# Side-chain changes in a minibinder against a MaoC-like protein

The target was a MaoC-like domain-containing protein from Rhodococcus: MIPVYGRDLRIGDRFGLGSHAVTETEIIDFATTWDPQTFHTDRHAAAEGYFGGIIASGIHTLGIFQRLATVRHFTHWRIIAGRGVRELRFVRPVRPGDILTGFFVIENIRAARGTGDVITLEGTLVNQTRDTVFIMRTDIQVHHRPSDAHCDVLSKSGNCHDPSNAGASGP

The starting design was a 68-residue minibinder: MIDVEVYENEDGIAIWINGAVIYLSKDGLKYFPPKDGPFSKEELKLAFKIAFKIIDEWKKRNPKFKLR

This is the structural model for those sequences.
Amino acid sequence: MIPVYGRDLRIGDRFGLGSHAVTETEIIDFATTWDPQTFHTDRHAAAEGYFGGIIASGIHTLGIFQRLATVRHFTHWRIIAGRGVRELRFVRPVRPGDILTGFFVIENIRAARGTGDVITLEGTLVNQTRDTVFIMRTDIQVHHRPSDAHCDVLSKSGNCHDPSNAGASGP
Amino acid sequence: MIDVEVYENEDGIAIWINGAVIYLSKDGLKYFPPKDGPFSKEELKLAFKIAFKIIDEWKKRNPKFKLR
């Protein structure tokens, strides 16, 4: 895997995340620990309730998105830190047996103080009928390459200049 | 007029064919019918034929993939 730095990304870039098949066991296990509402944990109560059956915690659905994004992409991005979540929407219930398919798009890129860029992502999960279940807009900070951090006045338009080329940039 | 989309990762491969989804992971094969109703017998046969060709090519690119 080739490392990804902030300047490798462009607004509009789309990243596919593949899919995750959601099981009832994982829904109950997650919610028992982290969101133990009865419509996430108790089949009988959920069946008689508003949703008509077990549904995943919204926080669990966020975790599914983050896992898919991390395993496929973020493990080789030079991430400094997550900076915050601008928007989090749980659009539809996620049920046992659903398959969730994910992607994110680079929505914005801005320079941060220091050695990186802040990247705004819009992430989406859809289910097996292509209905949206989840949307997240989030900021992450990604390193510049060491050579990107030495960019100076000899740099050509559009690229950070290698400092070793500064002495040779003269005609 | 067959619309095919493929979504893959380390966990498996999902193949969308005219609104149906065929998903292969370590846990086996899953089928999800189209939103507008199930395929006919002929449509189903064609969908799985296409999906297995795509899965075979994916397995060549992913030689470590094994069913649990």

The site centered on the target's strands around Gly18, Ile99 and Thr101, along with a loop spanning Asn127 to Asp131 and a helical stretch bearing Arg67 and Arg72. The binder faced it with four strands. All structures and binding outcomes here were computed, not measured. Each mutation was made in the best binder so far, called the reference, initially the starting design.

1. With tyrosine in place of Lys35, the binder was predicted to bind far less readily. This loop lysine had rested against target Thr129 and formed a salt bridge with target Asp131. The variant could not be placed reliably, possibly because neutral tyrosine gave up that charge pairing.

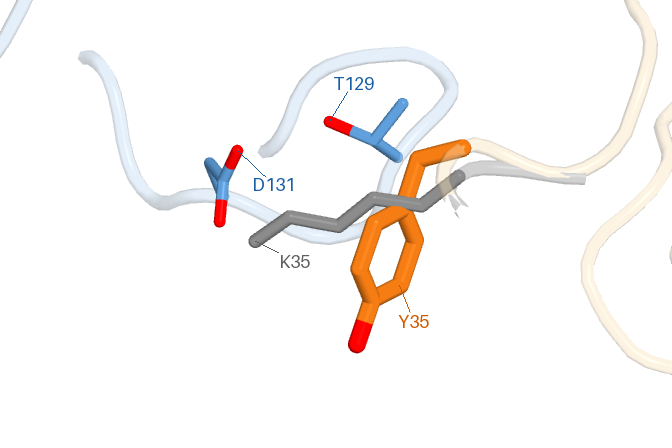
Tyrosine (orange) in place of Lys35 (gray), overlaid on the reference pose, with target Thr129 and Asp131 in blue. Throughout, dashed lines are the polar contacts of just the one model drawn; the text follows the consensus of the predictions, so the two can differ.

2. Aspartate in place of Asn9 was expected to leave the binder much less able to bind. From the first strand, asparagine had hydrogen-bonded to the target backbone at Leu17 and Ser19 while covering Gly18. No dependable arrangement emerged for aspartate, which is similar in size but charged and lacks the amide's hydrogen-bond donor.

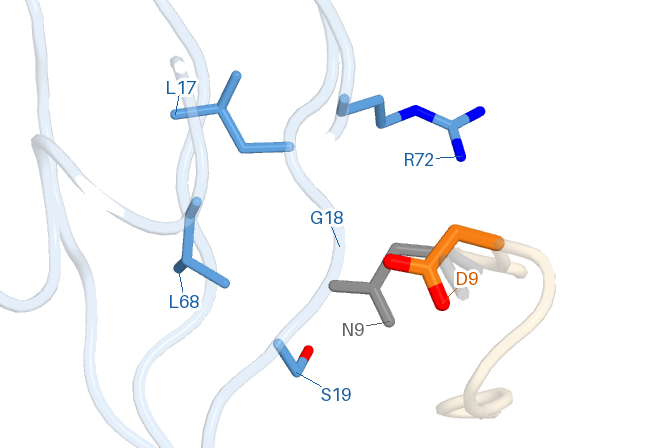
Aspartate in place of Asn9, overlaid on the reference pose beside target Leu17, Gly18 and Ser19.

3. For the binder carrying tyrosine in place of Lys30, modelled association was strongly disfavored relative to the reference. This fourth-strand lysine had only grazed target Ala21, and the variant's placement was uncertain. The contacts did not explain the loss.

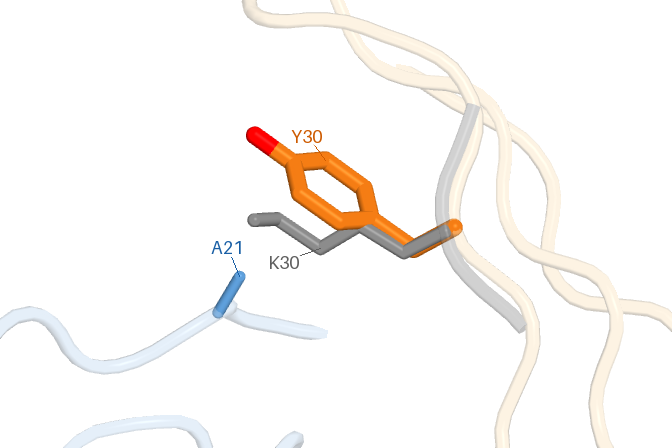
Tyrosine in place of Lys30, overlaid on the reference pose near target Ala21.

4. With leucine in place of Val21, the binder was predicted to bind far more readily. On the third strand, valine had touched target Gln128, and the longer leucine also reached target Ile99, plausibly burying more nonpolar surface. Binder Tyr7 gained a hydrogen bond to target Arg14 and contact with target Phe103, while binder Asn9 lost its bond to target Ser19 and binder Tyr23 left target Ala21. This design became the reference.

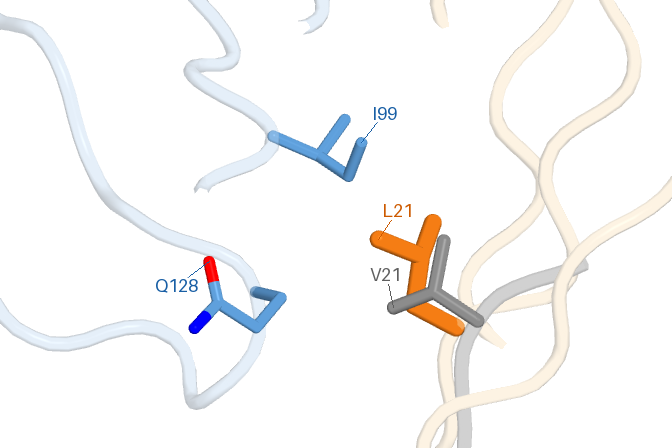
Leucine in place of Val21, with target Ile99 and Gln128.

5. Isoleucine in place of Tyr7 was expected to leave the binder less able to bind. This first-strand position still covered target Gly16, Gly18 and Thr101, but lost the hydrogen bond to Arg14 and the contact with Phe103. A new salt bridge from binder Glu5 to target Arg14 apparently could not replace tyrosine's ring and hydroxyl.

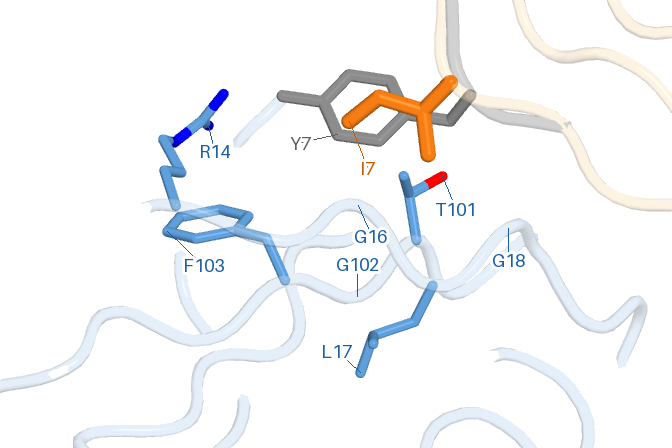
Isoleucine in place of Tyr7, with target Arg14, Gly16, Gly18, Thr101 and Phe103.

6. For the design with tyrosine in place of Ala14, computed association was heavily disfavored. The second-strand alanine had only brushed target Ser19 and Thr101. The variant had no convincing bound arrangement, perhaps because there was no room for a ring.

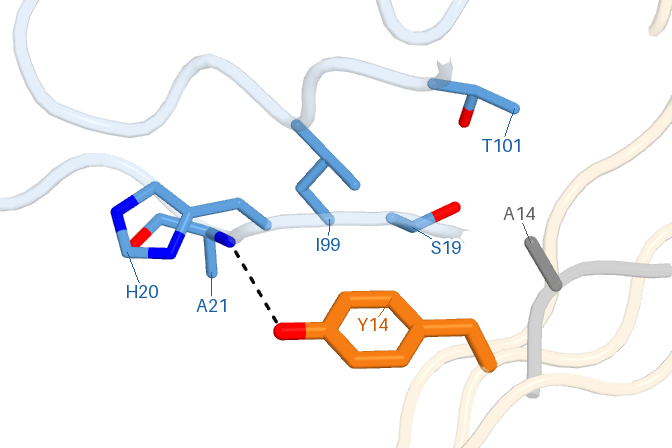
Tyrosine in place of Ala14, with target Ser19, Ile99 and Thr101.

7. With leucine in place of Ala14, the binder was predicted to bind much less readily. Alanine's light contacts again gave way to an uncertain placement. Two larger side chains faring poorly suggested a tight space.

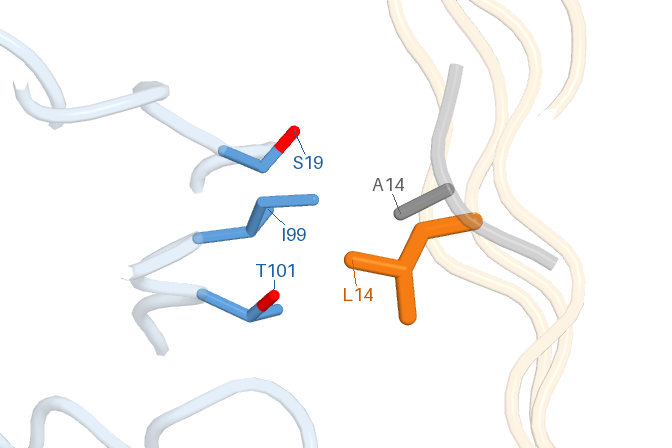
Leucine in place of Ala14, with target Ser19, Ile99 and Thr101.

8. Leucine in place of Asn9 was expected to leave the binder far less able to bind. Asparagine had still bonded to the backbone of target Leu17 and lain against Gly18. The variant yielded no trustworthy complex, and since leucine's side chain, like aspartate's, cannot donate a hydrogen bond, the amide probably mattered.

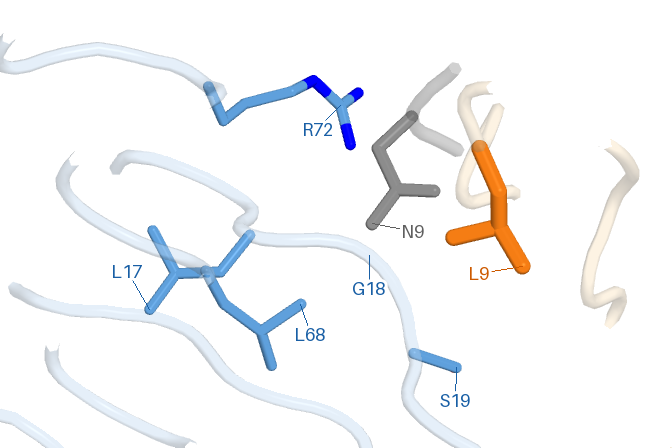
Leucine in place of Asn9, with target Leu17, Gly18 and Ser19.

9. For the binder carrying phenylalanine in place of Trp16, modelled association was favored over the reference. This second-strand position kept target Gln128 and Arg130 and traded Asn127 for Thr101, while binder Lys35 picked up contact with target Thr129. The smaller ring may have fitted better between the target's strand and loop. The mutation joined Leu21 in the reference.

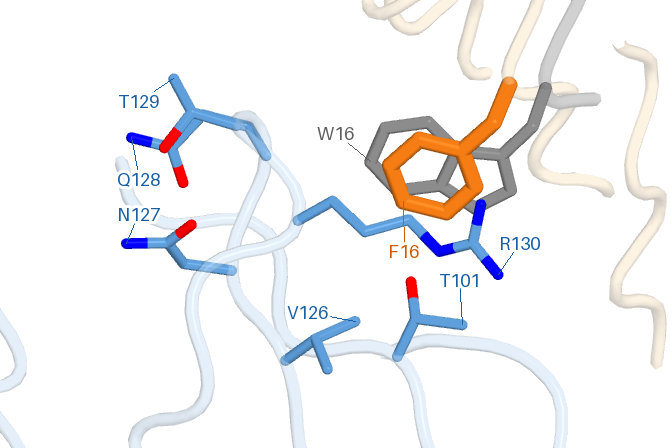
Phenylalanine in place of Trp16, with target Thr101, Asn127, Gln128 and Arg130.

10. With tryptophan in place of Leu21, the binder was predicted to bind far less readily. Leucine had nestled against target Ile99 and Gln128, whereas the variant found no reliable fit. The spot seemed to suit something longer than valine but less bulky than an indole.

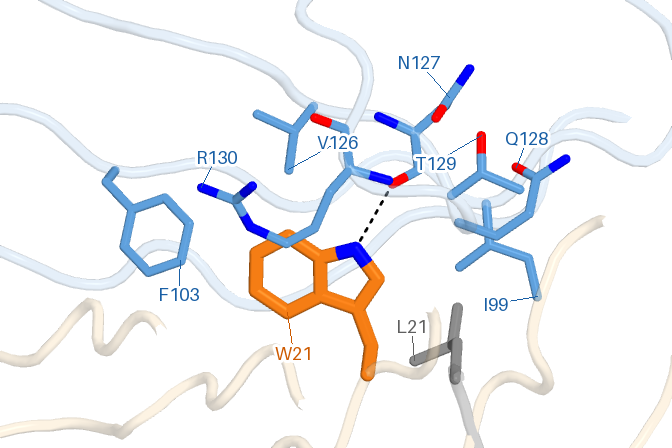
Tryptophan in place of Leu21, with target Ile99, Val126 and Gln128.

11. Lysine in place of Glu5 was expected to leave the binder less able to bind. The first-strand glutamate had lain along target Arg130 and formed a salt bridge with it. Lysine made no lasting target contact, perhaps because the two positive charges repelled.

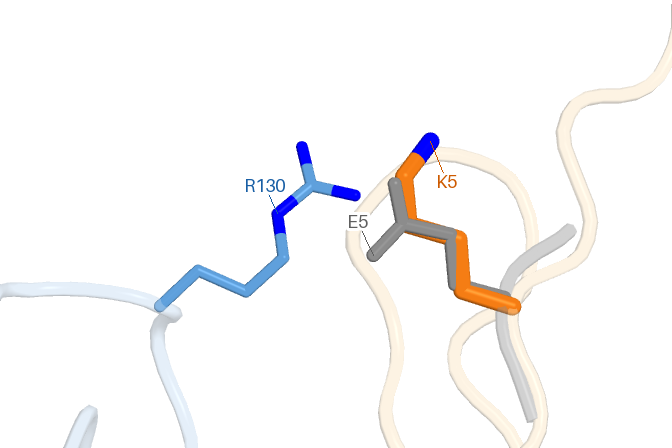
Lysine in place of Glu5, with target Arg130.

12. For leucine in place of Asn9, now in the reference containing Phe16, computed association was strongly disfavored. The mutation removed the amide that bonded to the backbone of target Leu17, and the binder's position was again unresolved.

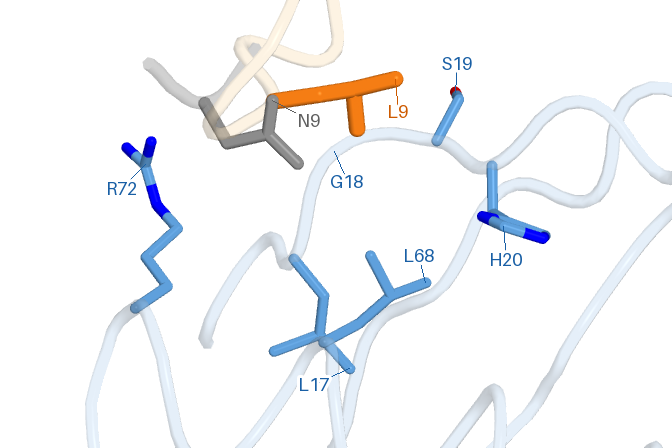
Leucine in place of Asn9, overlaid on the reference pose beside target Leu17, Gly18 and Ser19.

13. With alanine in place of Glu5, the binder was predicted to bind about as before. The salt bridge to target Arg130 gave way to a glancing contact. That bridge thus seemed dispensable, and lysine's penalty more likely came from its positive charge. The reference kept Glu5.

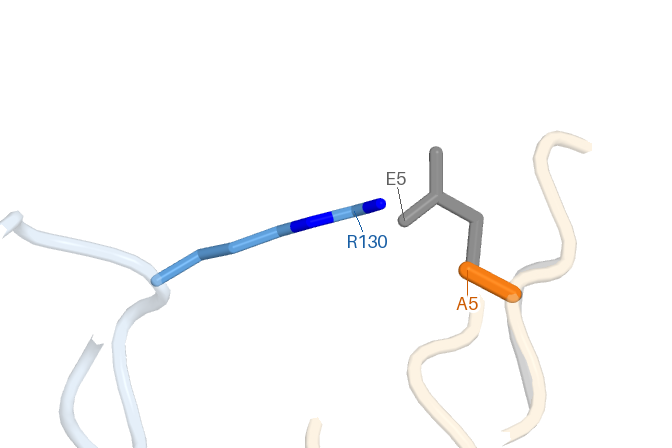
Alanine in place of Glu5, with target Arg130.

14. Tyrosine in place of Phe32 was expected to leave the binder roughly as able to bind. Either ring on the fourth strand rested against target Ile99 and Gln128, though in the variant binder Phe16 lost contact with target Gln128. The hydroxyl brought no evident benefit, and Phe32 stayed.

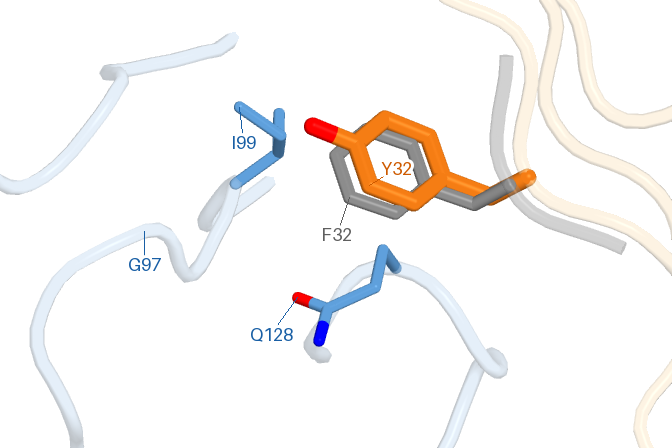
Tyrosine in place of Phe32, with target Gly97, Ile99 and Gln128.

15. For the binder carrying leucine in place of Asp11, modelled association was sharply disfavored. This loop aspartate had formed a salt bridge with target Arg67, which leucine merely skimmed. Losing the charge pair probably contributed, as might exposing a greasy side chain on a loop.

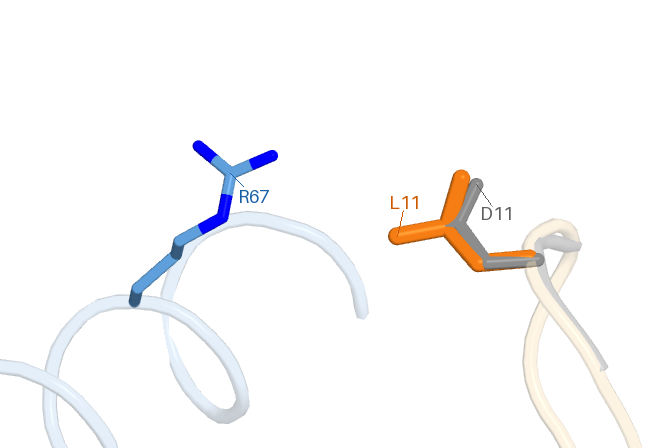
Leucine in place of Asp11, with target Arg67.

16. With proline in place of Phe16, the binder was predicted to bind much less readily. The aromatic ring had contacted target Thr101, Gln128 and Arg130, and no clear binding mode remained without it. Proline lacks a backbone amide hydrogen, so it may also have disrupted the strand.

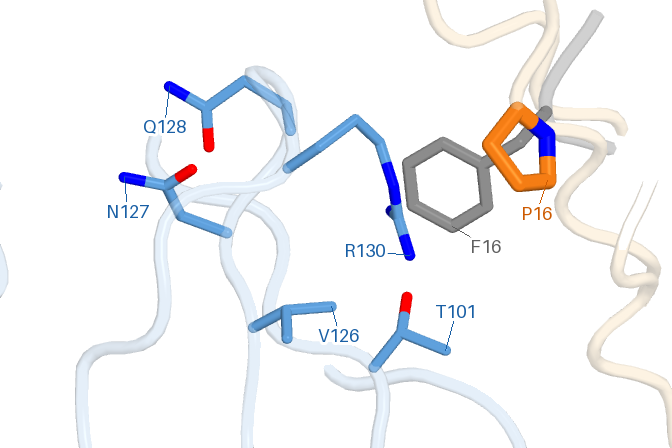
Proline in place of Phe16, with target Thr101, Gln128 and Arg130.

17. Leucine in place of Phe16 was expected to leave the binder far less able to bind. With the ring gone from target Thr101, Gln128 and Arg130, the placement became doubtful. Both tryptophan and phenylalanine had been accommodated, suggesting that a flat aromatic face mattered beyond simple hydrophobicity.

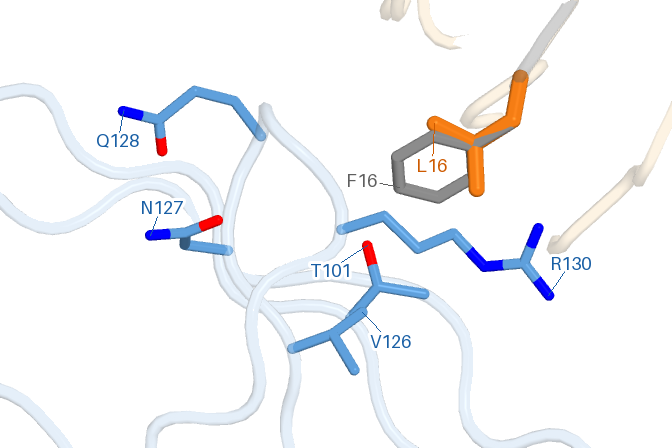
Leucine in place of Phe16, overlaid on the reference pose beside target Thr101, Gln128 and Arg130.

18. For the design with aspartate in place of Glu8, computed association was favored over the reference. This first-strand position kept its backbone hydrogen bond to target Arg72 and added a salt bridge to it, while binder Tyr7 gained contact with target Gly16. The shorter side chain probably positioned the same charge better. This design became the reference.

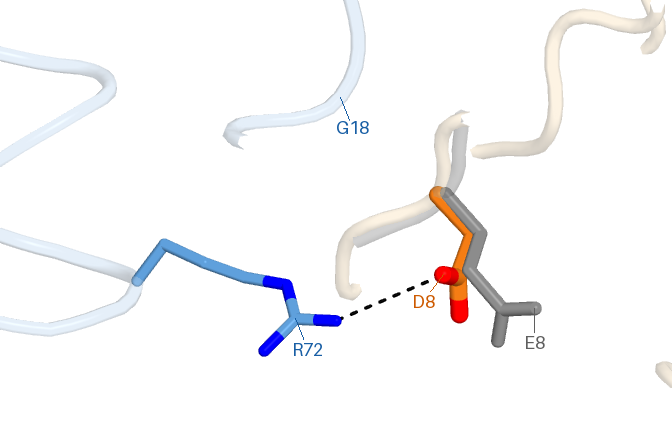
Aspartate in place of Glu8, with target Gly18 and Arg72.

The best design overall carried Asp8, Phe16 and Leu21, had a confidently modelled interface, and ranked far above the start in predicted binding: MIDVEVYDNEDGIAIFINGALIYLSKDGLKYFPPKDGPFSKEELKLAFKIAFKIIDEWKKRNPKFKLR

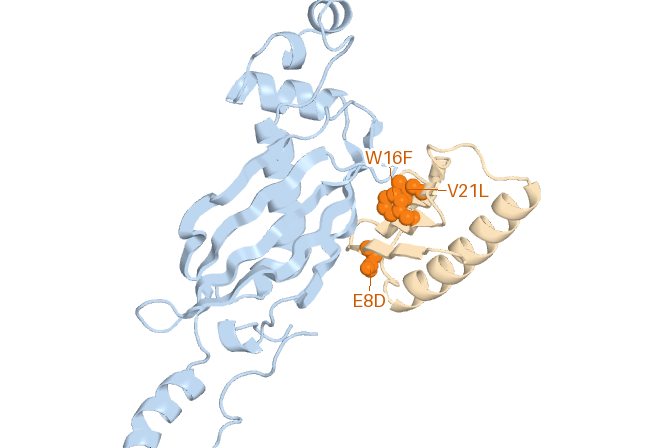
The final complex, with the target pale blue, the binder pale orange and side chains that differ from the start as orange spheres.

Against this target, the predictions favored a nonpolar patch on the binder: phenylalanine at position 16 against target Thr101 and Arg130, with leucine at 21 and phenylalanine or tyrosine at 32 against target Ile99 and Gln128. On the binder's first strand, they favored Tyr7 reaching target Arg14 and Phe103, Asn9 bonding to the target backbone, and Asp8 pairing with target Arg72.

They also favored keeping binder Lys35 opposite target Asp131, along with binder Asp11 and Lys30, although neither of the latter two made a clear contact in the final complex. The binder changes to avoid, by these predictions, were bulk at position 14, tryptophan at 21, a positive charge at 5, and loss of the amide at 9 or the aromatic ring at 7 or 16.